# Reading a nanobody interface with a ClpX-type ZB domain-containing protein

Target, a bacterial ClpX-type ZB domain-containing protein: MNKEKNLEVIESLQKTVEQMKIDDIEESPESAYESFQCQCCGEEKFLAGSVTYNEHLLCNECVLTAEISFALDKIKNIDELIASMEDKRFDNVYNSIFEQDDNANN

Starting nanobody (VHH): QVQLQESGGGLVQPGGSLRLSCAASGFTFSIDVMSWVRQAPGEGREWVSSISGSSLRIIYADSVKGRFTIARDNVKNTLYLLMDSLKSDDTAVYYCARIGFGGTVLSWGQGTQVTVSS

The predicted pose of the binder on its target:
Amino acid sequence: MNKEKNLEVIESLQKTVEQMKIDDIEESPESAYESFQCQCCGEEKFLAGSVTYNEHLLCNECVLTAEISFALDKIKNIDELIASMEDKRFDNVYNSIFEQDDNANN
Amino acid sequence: QVQLQESGGGLVQPGGSLRLSCAASGFTFSIDVMSWVRQAPGEGREWVSSISGSSLRIIYADSVKGRFTIARDNVKNTLYLLMDSLKSDDTAVYYCARIGFGGTVLSWGQGTQVTVSS
Repeated sequence: MNKEKNLEVIESLQKTVEQMKIDDIEESPESAYESFQCQCCGEEKFLAGSVTYNEHLLCNECVLTAEISFALDKIKNIDELIASMEDKRFDNVYNSIFEQDDNANN
Repeated sequence: QVQLQESGGGLVQPGGSLRLSCAASGFTFSIDVMSWVRQAPGEGREWVSSISGSSLRIIYADSVKGRFTIARDNVKNTLYLLMDSLKSDDTAVYYCARIGFGGTVLSWGQGTQVTVSS
């Protein structure tokens, strides 16, 4: 139970993954505004800092989530993260329909 | 360019069946939650059913549970709604909808009319 060590790992990964995005933009400036649909979160994202894990292209934000999850032993392979994100997307639909539909949660 | 095109609607007698299809293009269909939503004349839109990308999660509105079946074919990029035991209350324009991570609708189709009348 070493929260300080985990925070140090997370901070180090944040810097590394951000630098990957910066490096991509330097090499191919169009990557800052060319978009794709992330195969992990399902959102429209820019190509800069994206990475392919076992045939799945992940946006820079999901790359960070994946790397933290690997480093903290939360997942053994990328398919576990992708399945978890699918469940979250579906839960968000459920919540939109049943919990806050009267509150115009558009 | 994202496109959703519904088809398969028509006029059917009460107790009849229809199969709706929604052809999708311009996005990675296999990962999105897809939904059917309907709108009767003069009414607001009513959610009908949702299905996850892998088809492992499926939910239905109580009004259609047991009569309607949602399915998807991720090879053909097509969403389906199999409607059985149709009632006059099912008369509506049926839309397929692409749902984003936060639970909001990213894209709508143009709709297909279903009319249940004797």

The site has two parts. A helical stretch of the target, from Glu86 to Phe98, mixes charged residues with the hydrophobic Phe90, Val93, Ile97 and Phe98. Beside it lies a largely polar patch of strand and loop, from Gln37 to Glu43. Numbering runs sequentially along each chain and follows no antibody scheme.

All structures and binding effects here come from computation rather than measurement. Each step makes one substitution in the best design so far and is compared with that design.

## 1. Gly102Asp

Gly102, in the binder's CDR3, only grazes target Asn92. What happens when it becomes aspartate?

Predicted affinity rises, and Gly102Asp is carried forward. Asp102 makes the same marginal contact with Asn92, so the contacts do not explain the gain.

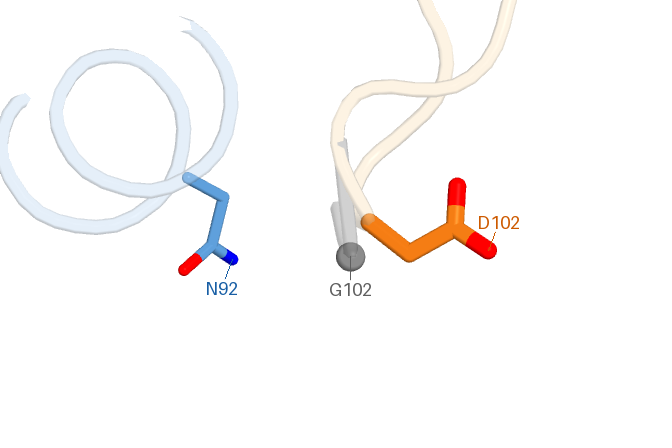
Gly102Asp beside target Asn92, with the old residue in gray, the new one in orange and target residues in blue. Dashes in these pictures mark polar contacts in a single prediction; the description keeps to bonds found in a majority of the models.

## 2. Phe101Arg

CDR3's Phe101 rests against target Cys41, Glu43, Met85, Lys88 and Arg89, with a backbone hydrogen bond to Asn92. How does arginine fare here?

The substitution is computed to be unfavorable, and Phe101 stays. No reliable bound structure emerges. Although arginine could pair with Glu43, its long, positive side chain may sit poorly beside Lys88 and Arg89.

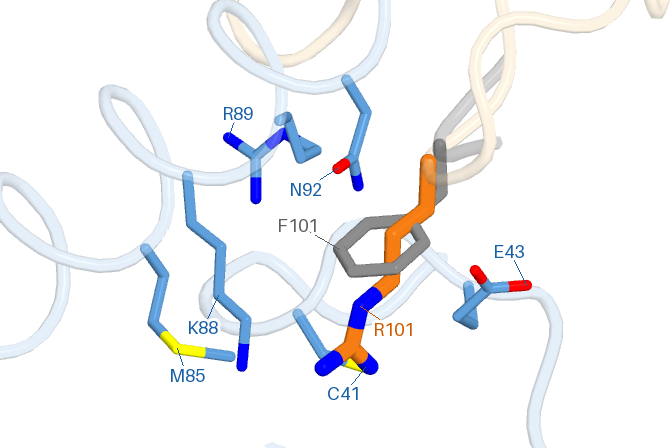
Phe101Arg with target Cys41, Glu43, Met85, Lys88, Arg89 and Asn92.

## 3. Asp32Ser

In CDR1, Asp32 forms a hydrogen bond with target Gln37. What does a change to serine do?

Predicted affinity falls sharply, so Asp32 is retained. The variant cannot be placed on the target with confidence. Serine may be too short to reach Gln37, or a poor replacement for the carboxylate as a hydrogen-bond acceptor.

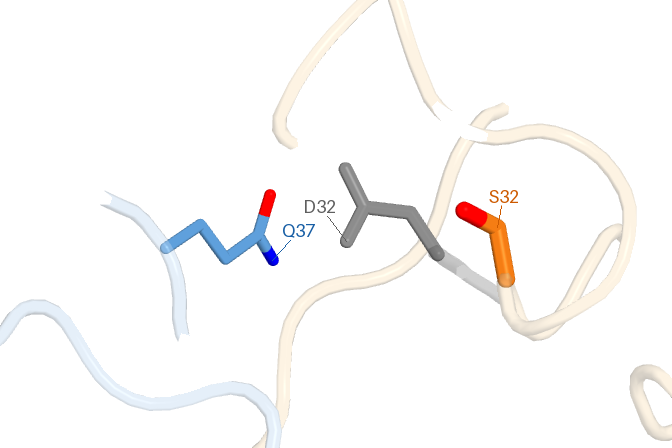
Asp32Ser beside target Gln37.

## 4. Asp102Leu

The binder's Asp102 lies at the fringe of the interface, just brushing target Asn92. What if leucine takes its place?

This is predicted to diminish binding, and Asp102 remains. There is no dependable model of the complex to inspect. Perhaps a position with so little target contact faces water, which would suit aspartate better than leucine.

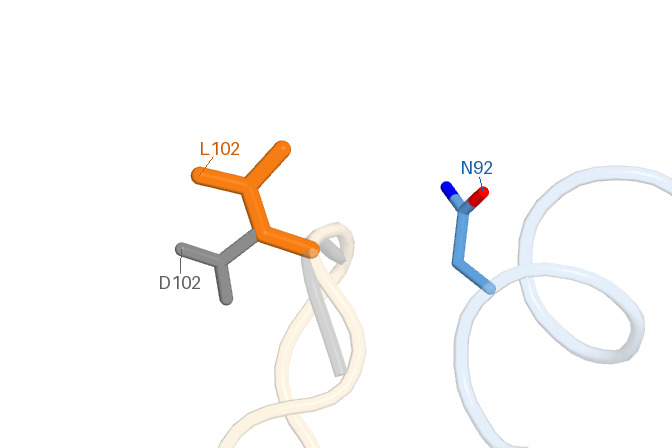
Asp102Leu beside target Asn92.

## 5. Phe101Thr

The binder's Phe101 spans both parts of the site, from target Cys41 and Glu43 to Met85, Lys88 and Arg89. How does the smaller, polar threonine compare?

Phe101Thr is predicted to boost binding and joins the best design so far. Thr101 sits against Gly42, Glu43 and Arg89, keeps the backbone hydrogen bond to Asn92 and adds a hydrogen bond to Glu43. A hydroxyl probably suits these charged surroundings better than an aromatic ring does.

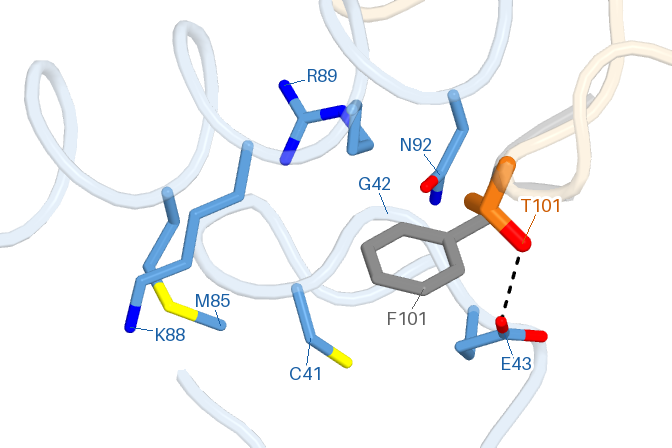
Phe101Thr with target Cys41, Gly42, Glu43, Met85, Lys88, Arg89 and Asn92.

## 6. Ile58Tyr

Ile58 of CDR2 makes only glancing contact with target Phe90. What follows from putting tyrosine there?

Predicted affinity is essentially unchanged, and the design keeps Ile58. Tyr58 also hardly reaches Phe90, although the binder's neighboring Ile59 gains contact with target Phe98. The side chain at position 58 appears to contribute little to the interface.

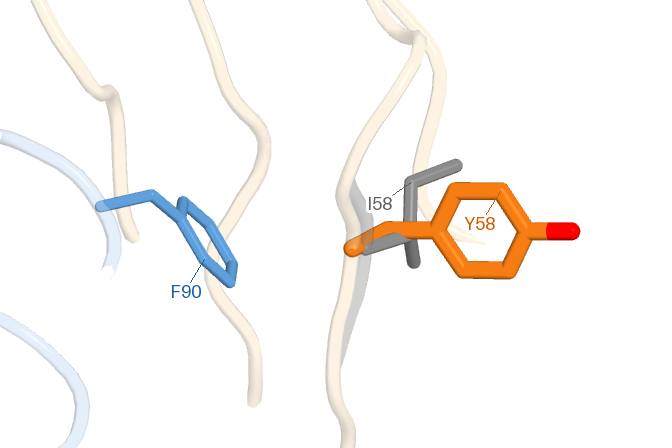
Ile58Tyr beside target Phe90.

## 7. Ser52Asp

CDR2's Ser52 nestles against Glu86 and Phe90 on the target helix. What is the effect of aspartate?

It is computed to be strongly unfavorable, and Ser52 stays. The bound arrangement is uncertain, but a carboxylate here would plausibly be repelled by Glu86 and be costly to bury beside the ring of Phe90.

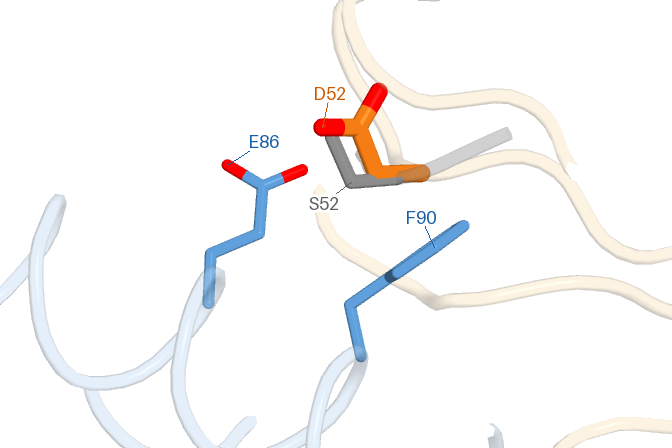
Ser52Asp with target Glu86 and Phe90.

## 8. Thr101Glu

The binder's Thr101 touches target Gly42 and Arg89 and hydrogen-bonds to Glu43. How does glutamate fare among these neighbors?

Predicted affinity falls steeply, so Thr101 is kept. Glu101 still contacts Glu43 and Arg89 and holds the backbone bond to Asn92, but the hydrogen bond to Glu43 gives way to a close approach of negative charges. That repulsion likely outweighs any attraction to Arg89.

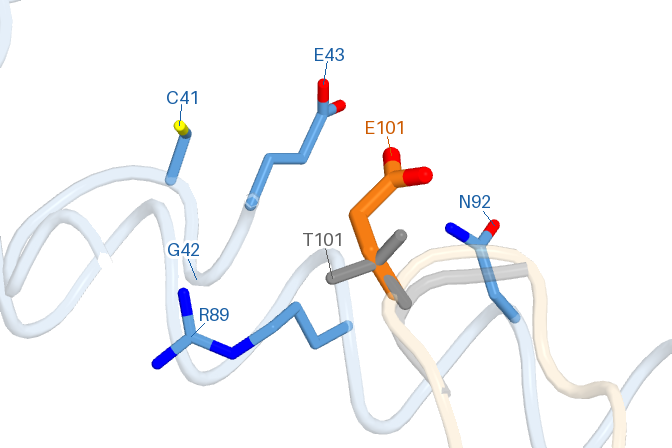
Thr101Glu with target Cys41, Gly42, Glu43, Arg89 and Asn92.

## 9. Gly53Tyr

Gly53, in CDR2, makes a backbone hydrogen bond to target Glu86. What happens when it becomes tyrosine?

The substitution is predicted to diminish binding greatly and is set aside. No trustworthy bound structure results. The ring may find no room, or the loop may need a backbone shape that glycine adopts most easily.

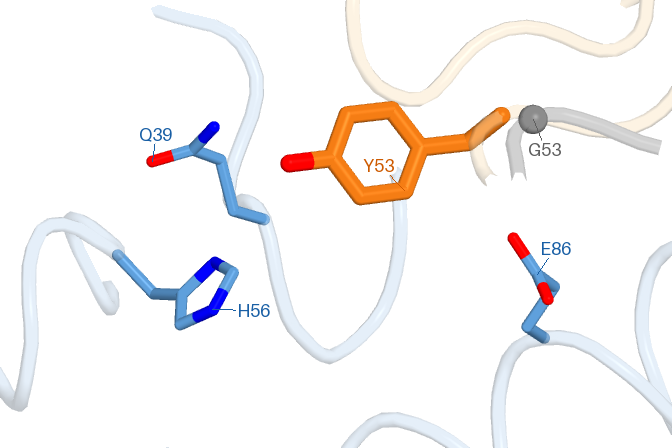
Gly53Tyr with target Gln39, His56 and Glu86.

## 10. Asp32Tyr

The binder's Asp32 hydrogen-bonds to target Gln37. What comes of exchanging it for tyrosine, a larger side chain that can also form hydrogen bonds?

The exchange is computed to be highly unfavorable, and Asp32 stays. Tyr32 lies against Gln37 but bonds instead to the backbone of target Gly42. Binder Val33 gains contact with Arg89, while Ile31 loses its packing against Gln37 and Thr101 its packing against Gly42 and Glu43. Together with the serine result, this suggests that aspartate's bond to Gln37 and its compact fit both matter.

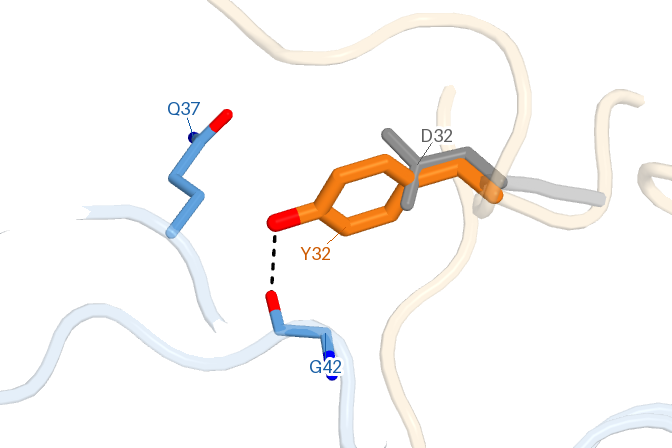
Asp32Tyr with target Gln37 and Gly42.

## 11. Gly103Glu

CDR3's Gly103 meets target Ser96 through a backbone hydrogen bond. What does glutamate do in its place?

Predicted affinity falls markedly, and Gly103 is retained. Glu103 preserves the bond to Ser96 and adds contact with target Asn92, but the binder's Thr101 loses its hydrogen bond to Glu43. Accommodating the new side chain may shift the loop at that bond's expense.

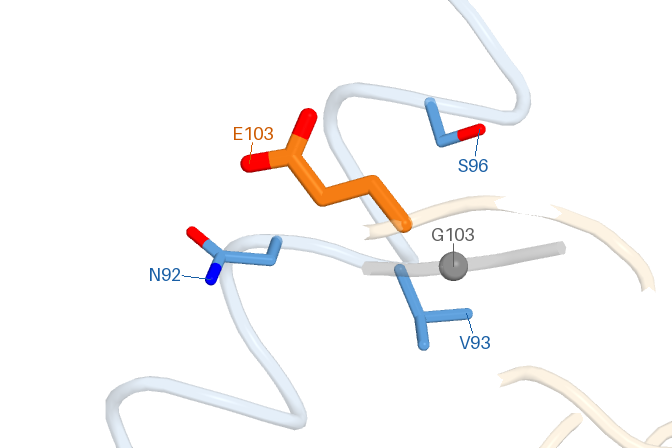
Gly103Glu with target Asn92, Val93 and Ser96.

## 12. Gly53Val

The binder's Gly53 engages target Glu86 through a backbone hydrogen bond. How does valine, much smaller than tyrosine, perform here?

Valine is also computed to be very unfavorable, so Gly53 remains. Again the complex cannot be modelled with confidence. Similar losses with such different side chains suggest that the position depends on glycine's tiny size or its backbone freedom.

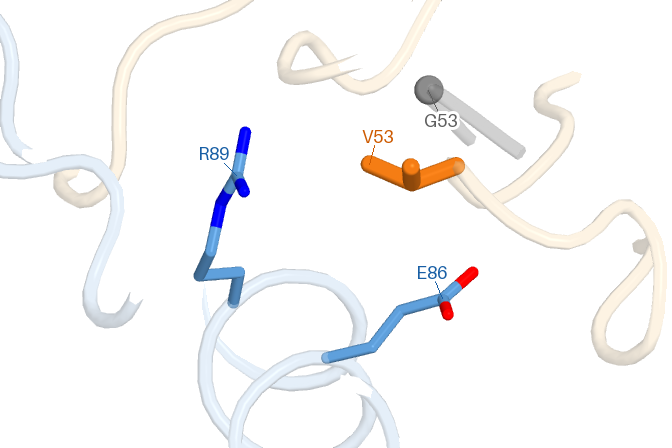
Gly53Val with target Glu86 and Arg89.

## 13. Ile59Leu

In the best design so far, CDR2's Ile59 leans on target Phe90 and Tyr94. What changes with its isomer, leucine?

The substitution is computed to be roughly neutral, and Ile59 stays. Leu59 touches the same aromatic residues, so this patch seems to accept either branching pattern in a hydrophobic side chain of this size.

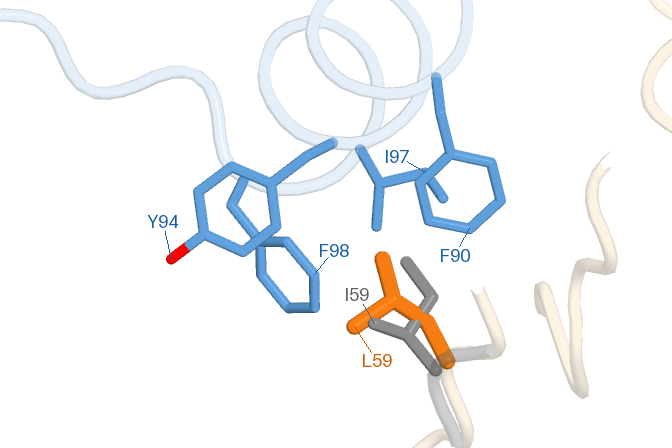
Ile59Leu with target Phe90, Tyr94, Ile97 and Phe98.

## 14. Thr101Ser

The binder's Thr101 fits against target Gly42, Glu43 and Arg89 and hydrogen-bonds to Glu43. What is the result of trimming its methyl group to give serine?

Predicted affinity holds about level, and Thr101 is kept. Ser101 loses the packing against Gly42 and Glu43 but retains the Arg89 contact and the hydrogen bonds to Glu43 and Asn92. The hydroxyl therefore appears more important than the methyl.

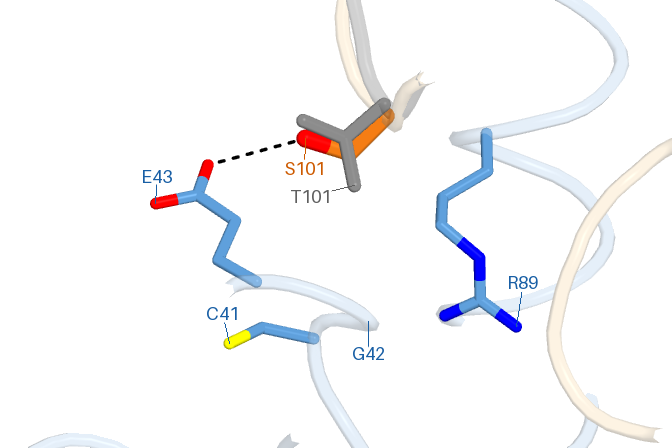
Thr101Ser with target Cys41, Gly42, Glu43 and Arg89.

## 15. Ser54Leu

Ser54 of CDR2 hydrogen-bonds to target Glu86 through both backbone and side chain. How does leucine compare?

It is predicted to diminish binding severely, and Ser54 stays. Leu54 keeps the backbone bond and rests against Glu86, while binder Leu56 gains contact with target Ala83. The added packing apparently cannot compensate for replacing a carboxylate's hydrogen-bond partner with hydrocarbon.

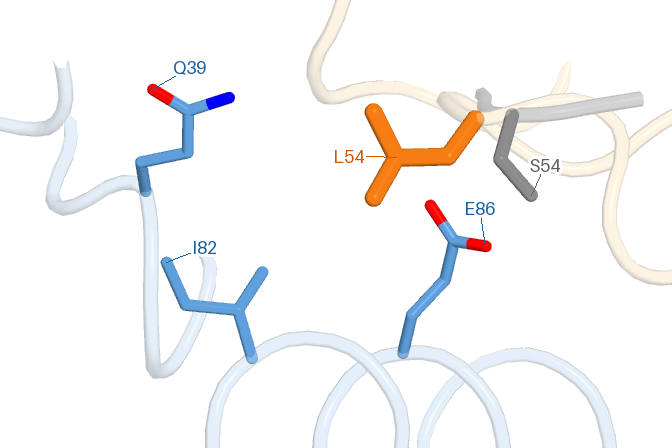
Ser54Leu with target Gln39, Ile82 and Glu86.

## 16. Ile99Asn

CDR3's Ile99 makes a hydrophobic contact with target Val93. What happens with the polar asparagine?

The substitution is computed to be favorable and is carried forward. Asn99 still touches Val93. Elsewhere, binder Val33 gains contact with target Arg89, and binder Ser50 loses contact with Phe90. No new hydrogen bond appears, and these small shifts leave the gain without a clear explanation.

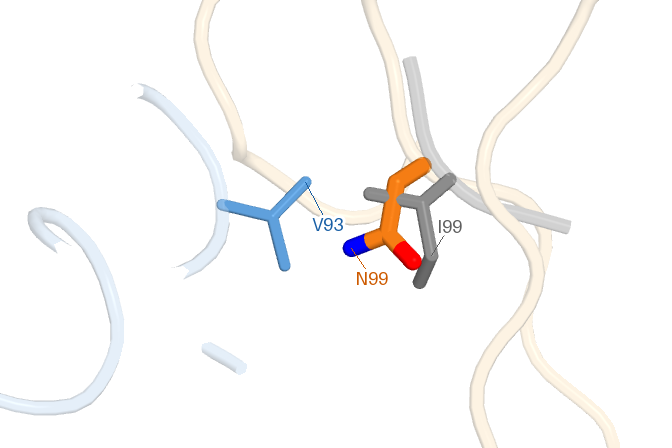
Ile99Asn beside target Val93.

## 17. Thr101Phe

With Asn99 in place, the binder's Thr101 still touches target Gly42 and Arg89 and hydrogen-bonds to Glu43. What does a return to phenylalanine do now?

Predicted affinity falls, so Thr101 remains. Phe101 recovers its contacts with Cys41, Met85 and Lys88 but cannot make the side-chain hydrogen bond to Glu43. As in step 5, that bond seems to be worth more than the ring's broader reach.

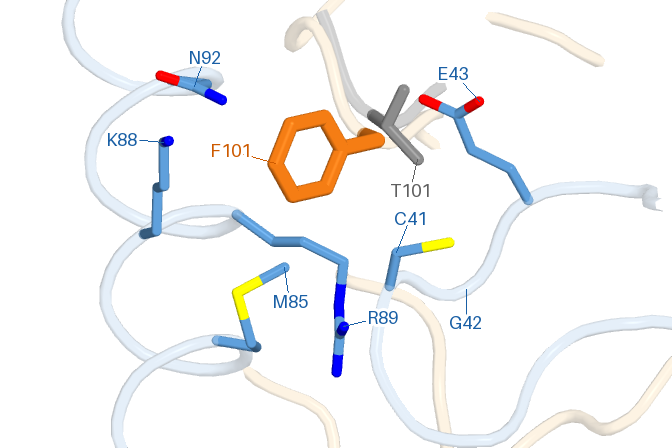
Thr101Phe with target Cys41, Gly42, Glu43, Met85, Lys88, Arg89 and Asn92.

## 18. Ile31Phe

Ile31 of CDR1 lies against target Gln37 and Gln39 and has a backbone hydrogen bond to Arg89. How does phenylalanine fare there?

It is computed to be strongly unfavorable, and Ile31 is retained. Phe31 touches Gln39, Cys41, Gly42 and Arg89 but gives up the Gln37 contact and the backbone bond. Binder Val33 also loses contact with Arg89. The bulkier ring probably pushes CDR1 out of its seat.

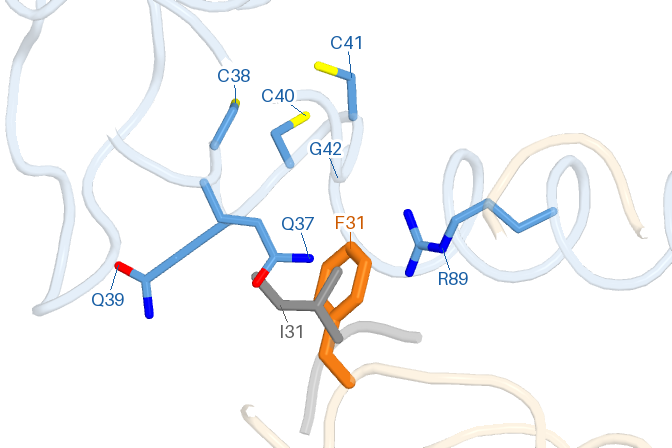
Ile31Phe with target Gln37 through Gly42 and Arg89.

## The best design overall

Final nanobody: QVQLQESGGGLVQPGGSLRLSCAASGFTFSIDVMSWVRQAPGEGREWVSSISGSSLRIIYADSVKGRFTIARDNVKNTLYLLMDSLKSDDTAVYYCARNGTDGTVLSWGQGTQVTVSS

This design carries Ile99Asn/Phe101Thr/Gly102Asp, all in CDR3. Its predicted affinity is far above that of the starting nanobody, and its interface is modelled with confidence.

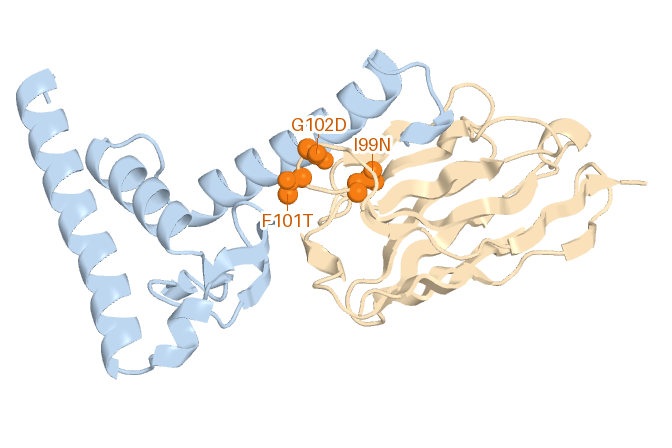
The final complex, with the target in pale blue, the binder in pale orange and the Ile99Asn/Phe101Thr/Gly102Asp side chains as orange spheres.

## What this target wants from a binder

At the strand and loop patch, the predictions favor compact hydrogen-bonding side chains: binder Asp32 for target Gln37, and threonine or serine at 101 for target Glu43. Ile31 links this patch to target Arg89 and is preferred over phenylalanine.

Along the helix, they favor the small, uncharged Ser52, Gly53 and Ser54 around target Glu86, and isoleucine or leucine at 59 against target Phe90 and Tyr94. Asn99 and Asp102 are also preferred, for reasons the contacts leave open. The modelled interface further rests on binder Val33 against Arg89, Phe90 and Val93, Trp47 against Ile97 and Phe98, Arg57 in salt bridges with Asp87 and Asp91, and Thr28 at Gln37, although no step tests these positions.

The predictions argue against acidic side chains facing target Glu43 or Glu86, aromatic bulk at binder positions 31 and 32, serine at 32, arginine or phenylalanine at 101, and leucine at 54 or 102. They also favor leaving Gly53 and Gly103 alone. Across this site, extra packing is computed to be a poor trade when it costs a hydrogen bond.